Walk-through of an antibody Fv modelled against a macro domain

The surface covered here is a mixed one: a glycine-containing loop, a loop carrying aromatic and basic side chains, and a helix face studded with lysines. The target is a macro domain-containing protein, and the binder is an antibody Fv, a heavy and a light variable domain. Residues are numbered sequentially along each chain.

Target sequence: MKYKEEVKDLFSVSEDYYFAHCISADFGMGKGIVVEFNKRFDMKHILQRKYPEYAKHFMDCKISGDCILEGRVLNLITKERYFHKPTLAAMKAALQKMKEICERESIYKIAMPTIGAGLDRLKWEDVATQIKNVFEDTEIEILVCKLK

Starting binder, heavy then light chain: VH: EVQLQESGPSLVKPSQTLSLTCSVTGDSVTDEFWSWIRKFPGNKLEYMGYIDRDGDTLYHPSLKSRISITRDTSKNQYYLQLNSVTTEDTATYYCARIPLDYWGQGTSVTVSS VL: DIVLTQSPATLSVTPGDSVSLSCRASQSVINELHWYQQKSHESPRLLIKYVDELNSGIPSRFSGSGSGTDFTLSINSVETEDFGMYFCQQPDEGDQTFGGGTKLEIK

Co-folded model of the target and the binder:
Amino acid sequence: MKYKEEVKDLFSVSEDYYFAHCISADFGMGKGIVVEFNKRFDMKHILQRKYPEYAKHFMDCKISGDCILEGRVLNLITKERYFHKPTLAAMKAALQKMKEICERESIYKIAMPTIGAGLDRLKWEDVATQIKNVFEDTEIEILVCKLK
Amino acid sequence: EVQLQESGPSLVKPSQTLSLTCSVTGDSVTDEFWSWIRKFPGNKLEYMGYIDRDGDTLYHPSLKSRISITRDTSKNQYYLQLNSVTTEDTATYYCARIPLDYWGQGTSVTVSS
Amino acid sequence: DIVLTQSPATLSVTPGDSVSLSCRASQSVINELHWYQQKSHESPRLLIKYVDELNSGIPSRFSGSGSGTDFTLSINSVETEDFGMYFCQQPDEGDQTFGGGTKLEIK
């Protein structure tokens, strides 16, 4: 795998990149960078229409973490509700699902923000380590776009 | 165990700013999402907005131009400001923790000249 | 905004009756649905969270069901303390809305 962190506008990356970001199973996208994903890709509406009962399914089946590919966006599902905090175990489970999707769909270039930091209260160093470990044996390029 | 208590004026004149305080015990304002809700005469409930763990806010679109929610982490309190009130803002105001599992007792506010 | 329509507006029953209160959403709700009770001169009290999960301290005679756009609050054998207003609420992050309420009153 190739791993880079740059101070860069996430949405300025070339069109051969797929995006990854974290969301909750309830598809809450009212704040943070997910607002831009929703604005640019109509992501909340599309996910709500395709998966109208996803939050209940996620809870009832006790899913620890998941990933949904829609268009160019890999939606990492790391928590049940928008007001919850994910665990590192949930992040790892979501990243593993993302890896499986990328291998199946022949996705080799992923751009993401510093997922799991801030409101989710995960330490970036821990999340970055998980990303490197999960993708270590792949041909995938990971570009982390940081804000200044 | 979590308790919320609203405080503020019961009477506000039209065009003034309504300012309310929510005092929280048994939980920290930095650990959860905290909201304001109001009940109009006639029993209609309206969700107003929240402040998150980082102090960032999300407001109901109908109020976005007039509402401000802030906090003071040292006092474990959060606040509602509603600008340019009219008689239509007469209501009982509640603070509540998301997912609205704990509510304050409510404070009645009348907007009248 | 998602509109929640509750029916009936008023439900008159005798203690011991079993009842169902309806809440219909104008579009599918993703963030499950909550139910609240409000008695006269009290604040709302959370009864059912996430469609069917009983909140702590709520008697087991209360239950919730439904999915998509149609949701039901059921009370098995209504007791005298159950009379009051009942509201459904869809808890979507920025556009949370409440139903118009059902008044449960003694017949």

All structures and binding effects described here were computed, not measured, and would need experiments to confirm them.

In the starting model, the heavy chain covered target residues Lys31, Tyr82, Phe83, Leu119 and Arg121. Heavy Phe33, Ile98 and Pro99 supplied nonpolar contacts, while heavy Asp52 and Asp54 paired with Lys31 and Arg121. The light chain lay over the helix side, where its Asp92 met target Lys44, its Asp52 met Lys56, and its Glu93 bonded to the backbone of Met29 and Gly30. Each round below changed the parent sequence, meaning the best design so far.

The first round introduced light p.Val29Phe, which was predicted to decrease the binder's affinity for the target by a large margin. Val29, in CDR-L1, had made no steady contact with the target, and the variant gave no reliable model of the complex. Phenylalanine is much bulkier, so it may have disturbed the loop, but the contacts cannot show this. The parent sequence was kept.

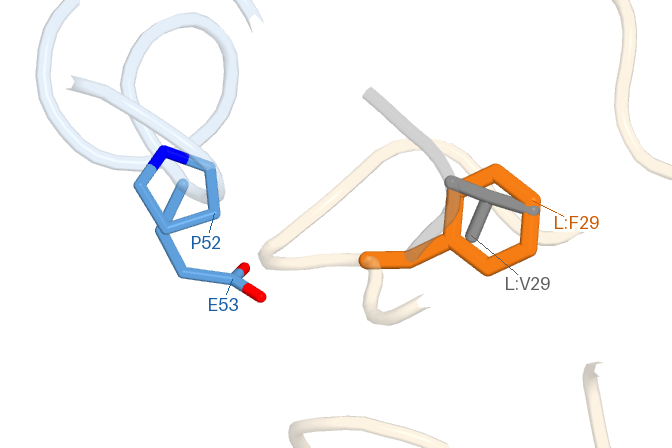
Light p.Val29Phe laid onto the parent pose, with target Pro52 and Glu53 in blue, the old side chain in gray and the new one in orange. Only one of the repeated predictions is pictured each time, with dashes for its possible hydrogen bonds; a bond that most other predictions lack is treated as absent in the text.

The next round carried heavy p.Asp54Glu, a predicted hit comparable to the parent sequence. In CDR-H2, Asp54 bonded to the backbone of target Leu119 and formed a salt bridge with Arg121. Glu54 lost the backbone bond but kept the salt bridge, and heavy Asp31 gained one to the same arginine. Retaining the negative charge probably explains the near-tie. The mutation was not carried forward.

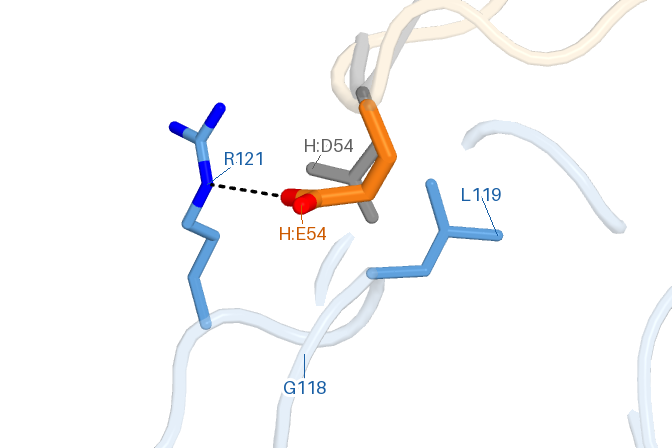
Heavy p.Asp54Glu beside target Gly118, Leu119 and Arg121.

Heavy p.Tyr50Ser and heavy p.Pro99Ile were then made together, and the binder's predicted hold on the target became far looser. Tyr50 had packed against target Lys31 and Tyr82, and Pro99 against Phe83; the model of the double mutant was too uncertain to read new contacts. Serine is small and offers little packing surface, a plausible part of the loss, but the two mutations cannot be separated. The parent sequence stood.

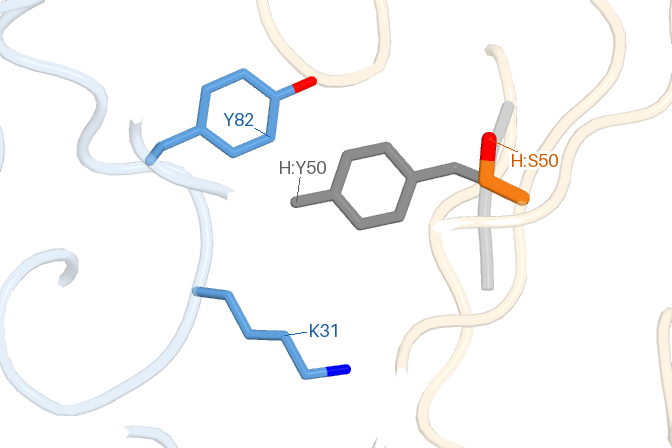
Heavy p.Tyr50Ser beside target Lys31 and Tyr82.

Another pair followed, heavy p.Ile98Glu with light p.Pro91Ala, and its predicted effect was unfavorable for binding. Ile98 had packed on target Phe83. Glu98 still did, and added a hydrogen bond to Tyr82, while Ala91 lost the slight contact Pro91 had made with Tyr82. A charge placed against an aromatic ring may have cost more than the new bond returned, though either mutation could be responsible. The parent sequence remained unchanged.

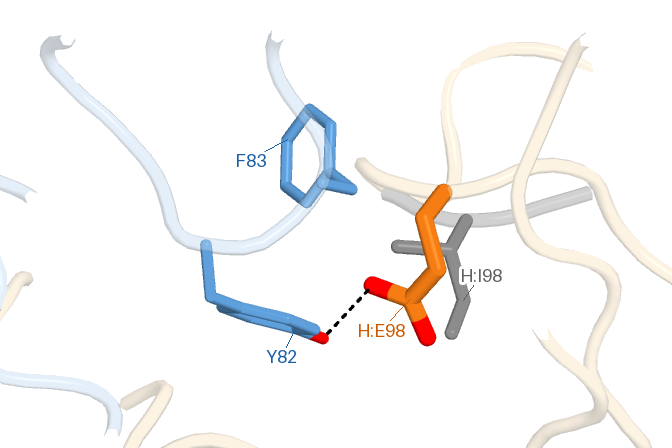
Heavy p.Ile98Glu beside target Tyr82 and Phe83.

With light p.Ile30Tyr and light p.Glu32Leu introduced together, the binder became a tighter one by prediction. Tyr30 kept the contact with target Gln48 and reached Pro52. Leu32 gave up the salt bridge with Arg81 and only grazed Arg81 and Asp26, while neighboring light Asn31 moved from Asp26 to Lys56. Losing a salt bridge would not by itself suggest a gain, and the pair leaves the credit unassigned. Both mutations entered the new parent sequence.

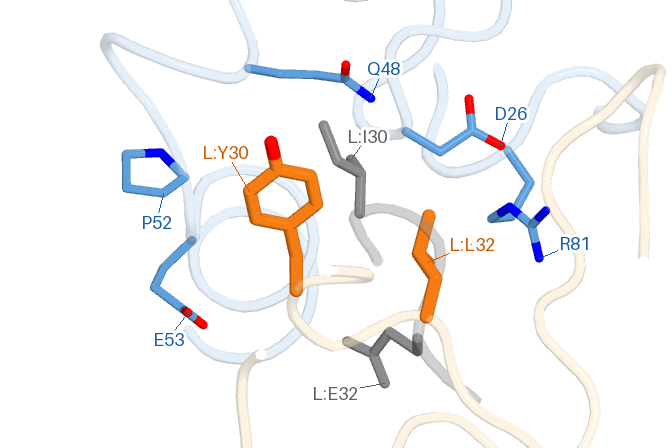
Light p.Ile30Tyr and p.Glu32Leu, the old binder laid onto the new pose, with target Asp26, Gln48, Pro52, Glu53 and Arg81.

On that background, adding light p.Asp92Trp was predicted to make binding much weaker. Asp92, in CDR-L3, had held target Lys44 through a salt bridge. Trp92 found no steady contact, the binder shifted on the surface, and light Tyr30 lost its packing on Gln48. Replacing a negative charge with a large uncharged ring likely removed a useful partner for the lysine. The mutation was dropped.

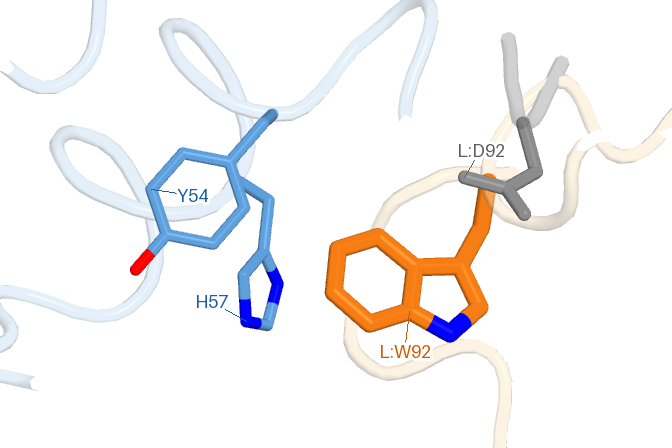
Light p.Asp92Trp, the old binder laid onto the new pose, with target Tyr54 and His57.

Within the binder, heavy p.Arg53Ser was predicted to decrease affinity for the target. Arg53 had bonded to the backbone of target Phe83, His84 and Leu119 and packed on Lys85, despite lying near the like charge of Arg121. Ser53 only brushed Lys85. The short side chain probably could not replace that reach, and the parent sequence kept its arginine.

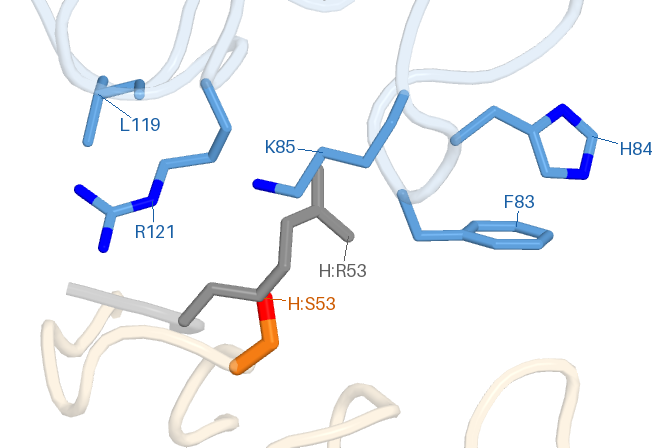
Heavy p.Arg53Ser beside target Phe83, His84, Lys85, Leu119 and Arg121.

The binder with heavy p.Tyr50Trp was a weaker predicted hit than the parent sequence. Trp50 packed on the same two target residues as Tyr50, Lys31 and Tyr82, and light Glu93 even gained a salt bridge with Lys44. The listed contacts therefore do not explain the loss; the larger ring may simply fit less well. Tyr50 stayed.

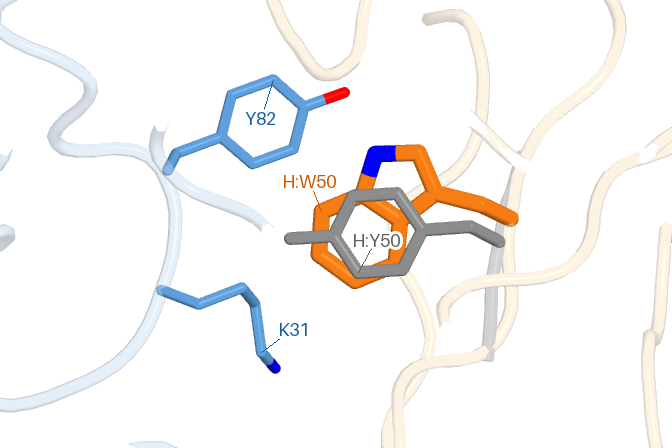
Heavy p.Tyr50Trp beside target Lys31 and Tyr82.

Heavy p.Tyr50Val and heavy p.Asp54Asn were tried as a pair, and the predicted hold on the target was much looser. No dependable model came back. Valine lacks the aromatic ring that had met target Lys31 and Tyr82, and asparagine lacks the charge that had paired with Arg121. Either loss could matter, and this round does not divide the blame. Neither mutation was kept.

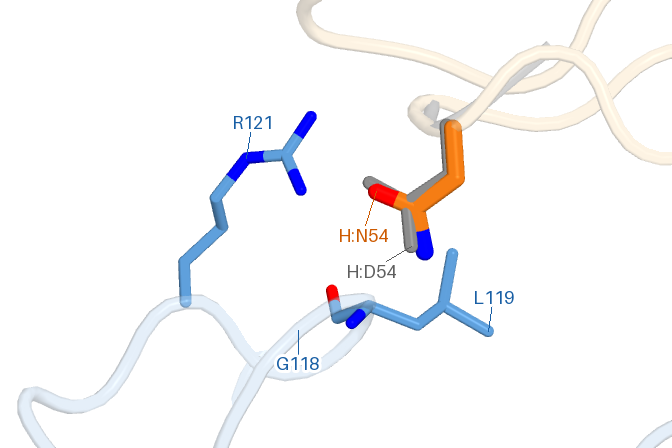
Heavy p.Asp54Asn laid onto the parent pose, with target Gly118, Leu119 and Arg121.

For heavy p.Leu58Val, the predicted effect was unfavorable for binding. Leu58, at the edge of CDR-H2, had packed on target Gly30 and Lys31; Val58 touched only Lys31, although light Glu93 now packed on Gly30. The smaller side chain probably left some of the surface uncovered. The parent sequence was retained.

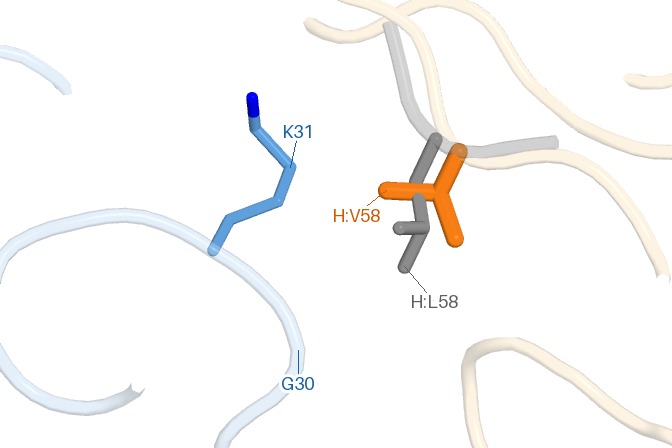
Heavy p.Leu58Val beside target Gly30 and Lys31.

Once heavy p.Leu58Tyr was introduced at the same position, the binder became, by prediction, a weaker one. Tyr58 lost the contact with target Gly30 and barely met Lys31. Greater size did not bring greater contact, so the bulkier ring may be poorly accommodated here. Leu58 was kept.

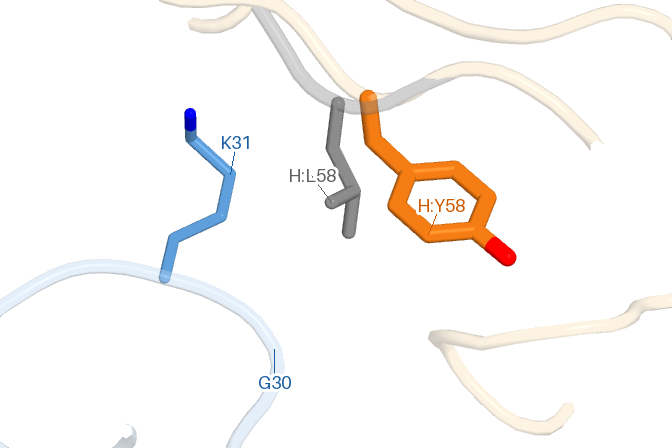
Heavy p.Leu58Tyr beside target Gly30 and Lys31.

Adding light p.Tyr50Phe was predicted to make binding much weaker. Tyr50, in CDR-L2, had packed on target Met59 and Arg81 and hydrogen-bonded to Arg81. Phenylalanine keeps the ring but lacks the hydroxyl, so the lost bond is a likely contributor. The variant's model was too unsure to show more, and the tyrosine stayed.

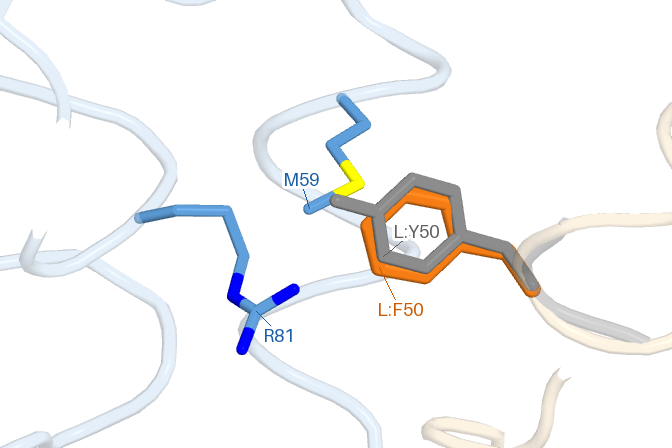
Light p.Tyr50Phe laid onto the parent pose, with target Met59 and Arg81.

Light p.Leu32Tyr was then predicted to decrease affinity for the target sharply. Leu32 had touched target Asp26 and Arg81 only lightly, so there was little contact to lose. The tyrosine is larger and may not have fitted, but without a trustworthy model that remains a guess. Leu32 was retained.

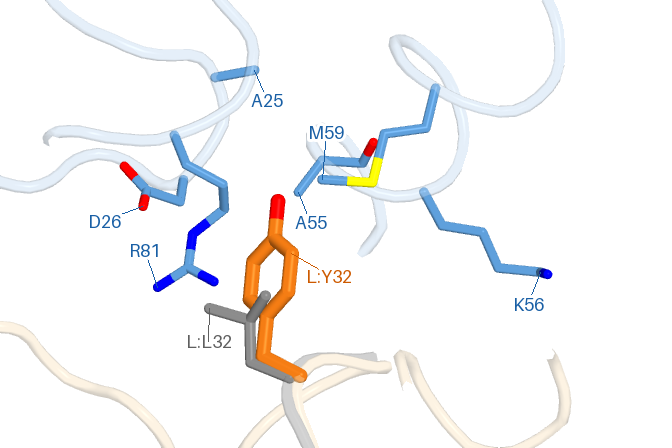
Light p.Leu32Tyr laid onto the parent pose, with target Ala25, Asp26, Ala55, Lys56, Met59 and Arg81.

The binder with light p.Tyr30Gly was a stronger predicted hit than the parent sequence. Gly30 gave up the packing on target Gln48 and kept only faint contact with Pro52 and Glu53, while neighboring Leu32 now packed on Ala55. Removing the bulky side chain may have let the loop settle closer. This mutation was carried forward, joining Leu32 in the parent sequence.

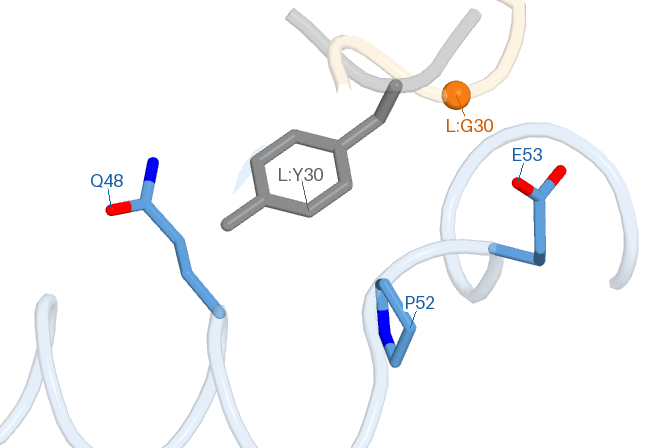
Light p.Tyr30Gly beside target Gln48, Pro52 and Glu53.

Heavy p.Phe33Val and light p.Asn31His were next combined, and the predicted hold on the target became far looser. Val33 kept target Phe83 but lost Tyr82 and Leu119. His31 lost the bond to the backbone of Lys56, yet gained a hydrogen bond to Glu53. The smaller, nonaromatic valine probably weakened the heavy-chain packing, though the histidine's share is unknown. The parent sequence was left as it was.

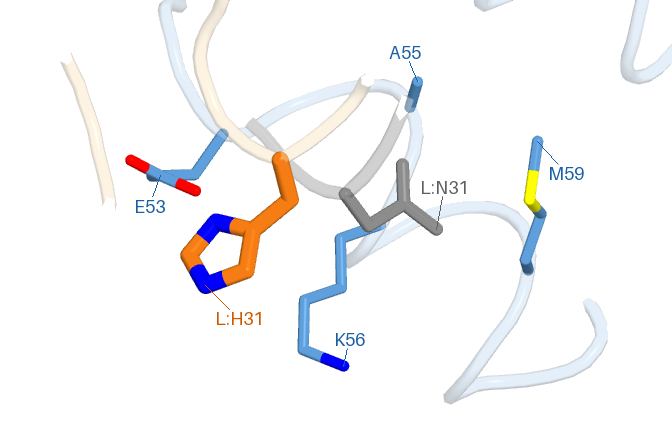
Light p.Asn31His beside target Glu53, Ala55, Lys56 and Met59.

The best design overall was therefore the start with light p.Ile30Gly and p.Glu32Leu, predicted to bind far better than the starting binder. In its model, Leu32 packs on target Asp26, Ala55 and Arg81.

Final binder, heavy then light chain: VH: EVQLQESGPSLVKPSQTLSLTCSVTGDSVTDEFWSWIRKFPGNKLEYMGYIDRDGDTLYHPSLKSRISITRDTSKNQYYLQLNSVTTEDTATYYCARIPLDYWGQGTSVTVSS VL: DIVLTQSPATLSVTPGDSVSLSCRASQSVGNLLHWYQQKSHESPRLLIKYVDELNSGIPSRFSGSGSGTDFTLSINSVETEDFGMYFCQQPDEGDQTFGGGTKLEIK

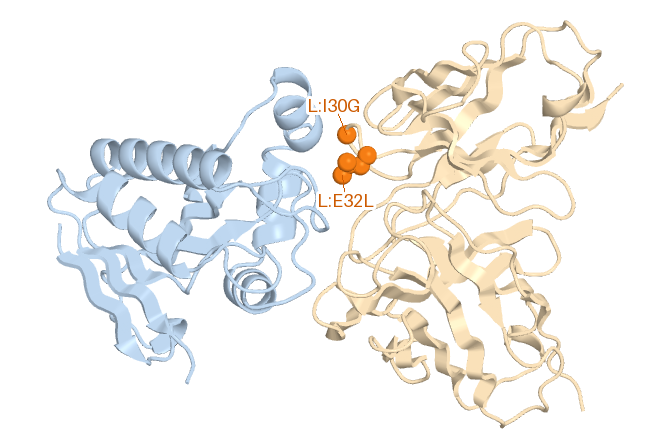
The whole final complex, with the target in pale blue, the binder in pale orange, and the side chains that differ from the start as orange spheres.

What does this target want from a binder? On the heavy chain, the predictions favor tyrosine at 50 against target Lys31 and Tyr82: tryptophan alone was worse, and serine and valine failed in pairs. They favor leucine at 58, since both a smaller and a larger side chain lost ground, and a long, basic arginine at 53. Position 54 appears to want a negative charge facing Arg121, as aspartate and glutamate came out level; asparagine was tested only in a pair. Phe33, Ile98 and Pro99 look like useful nonpolar contacts around Phe83, but no single mutation proved it.

On the light chain, the predictions favor aspartate at 92 opposite Lys44 and tyrosine at 50, hydroxyl included, beside Arg81. In CDR-L1 they favor leucine over tyrosine at 32, glycine over tyrosine at 30, and valine over phenylalanine at 29, so added bulk there is best avoided. Whether leucine at 32 beats the original glutamate by itself remains open, because that mutation arrived with another.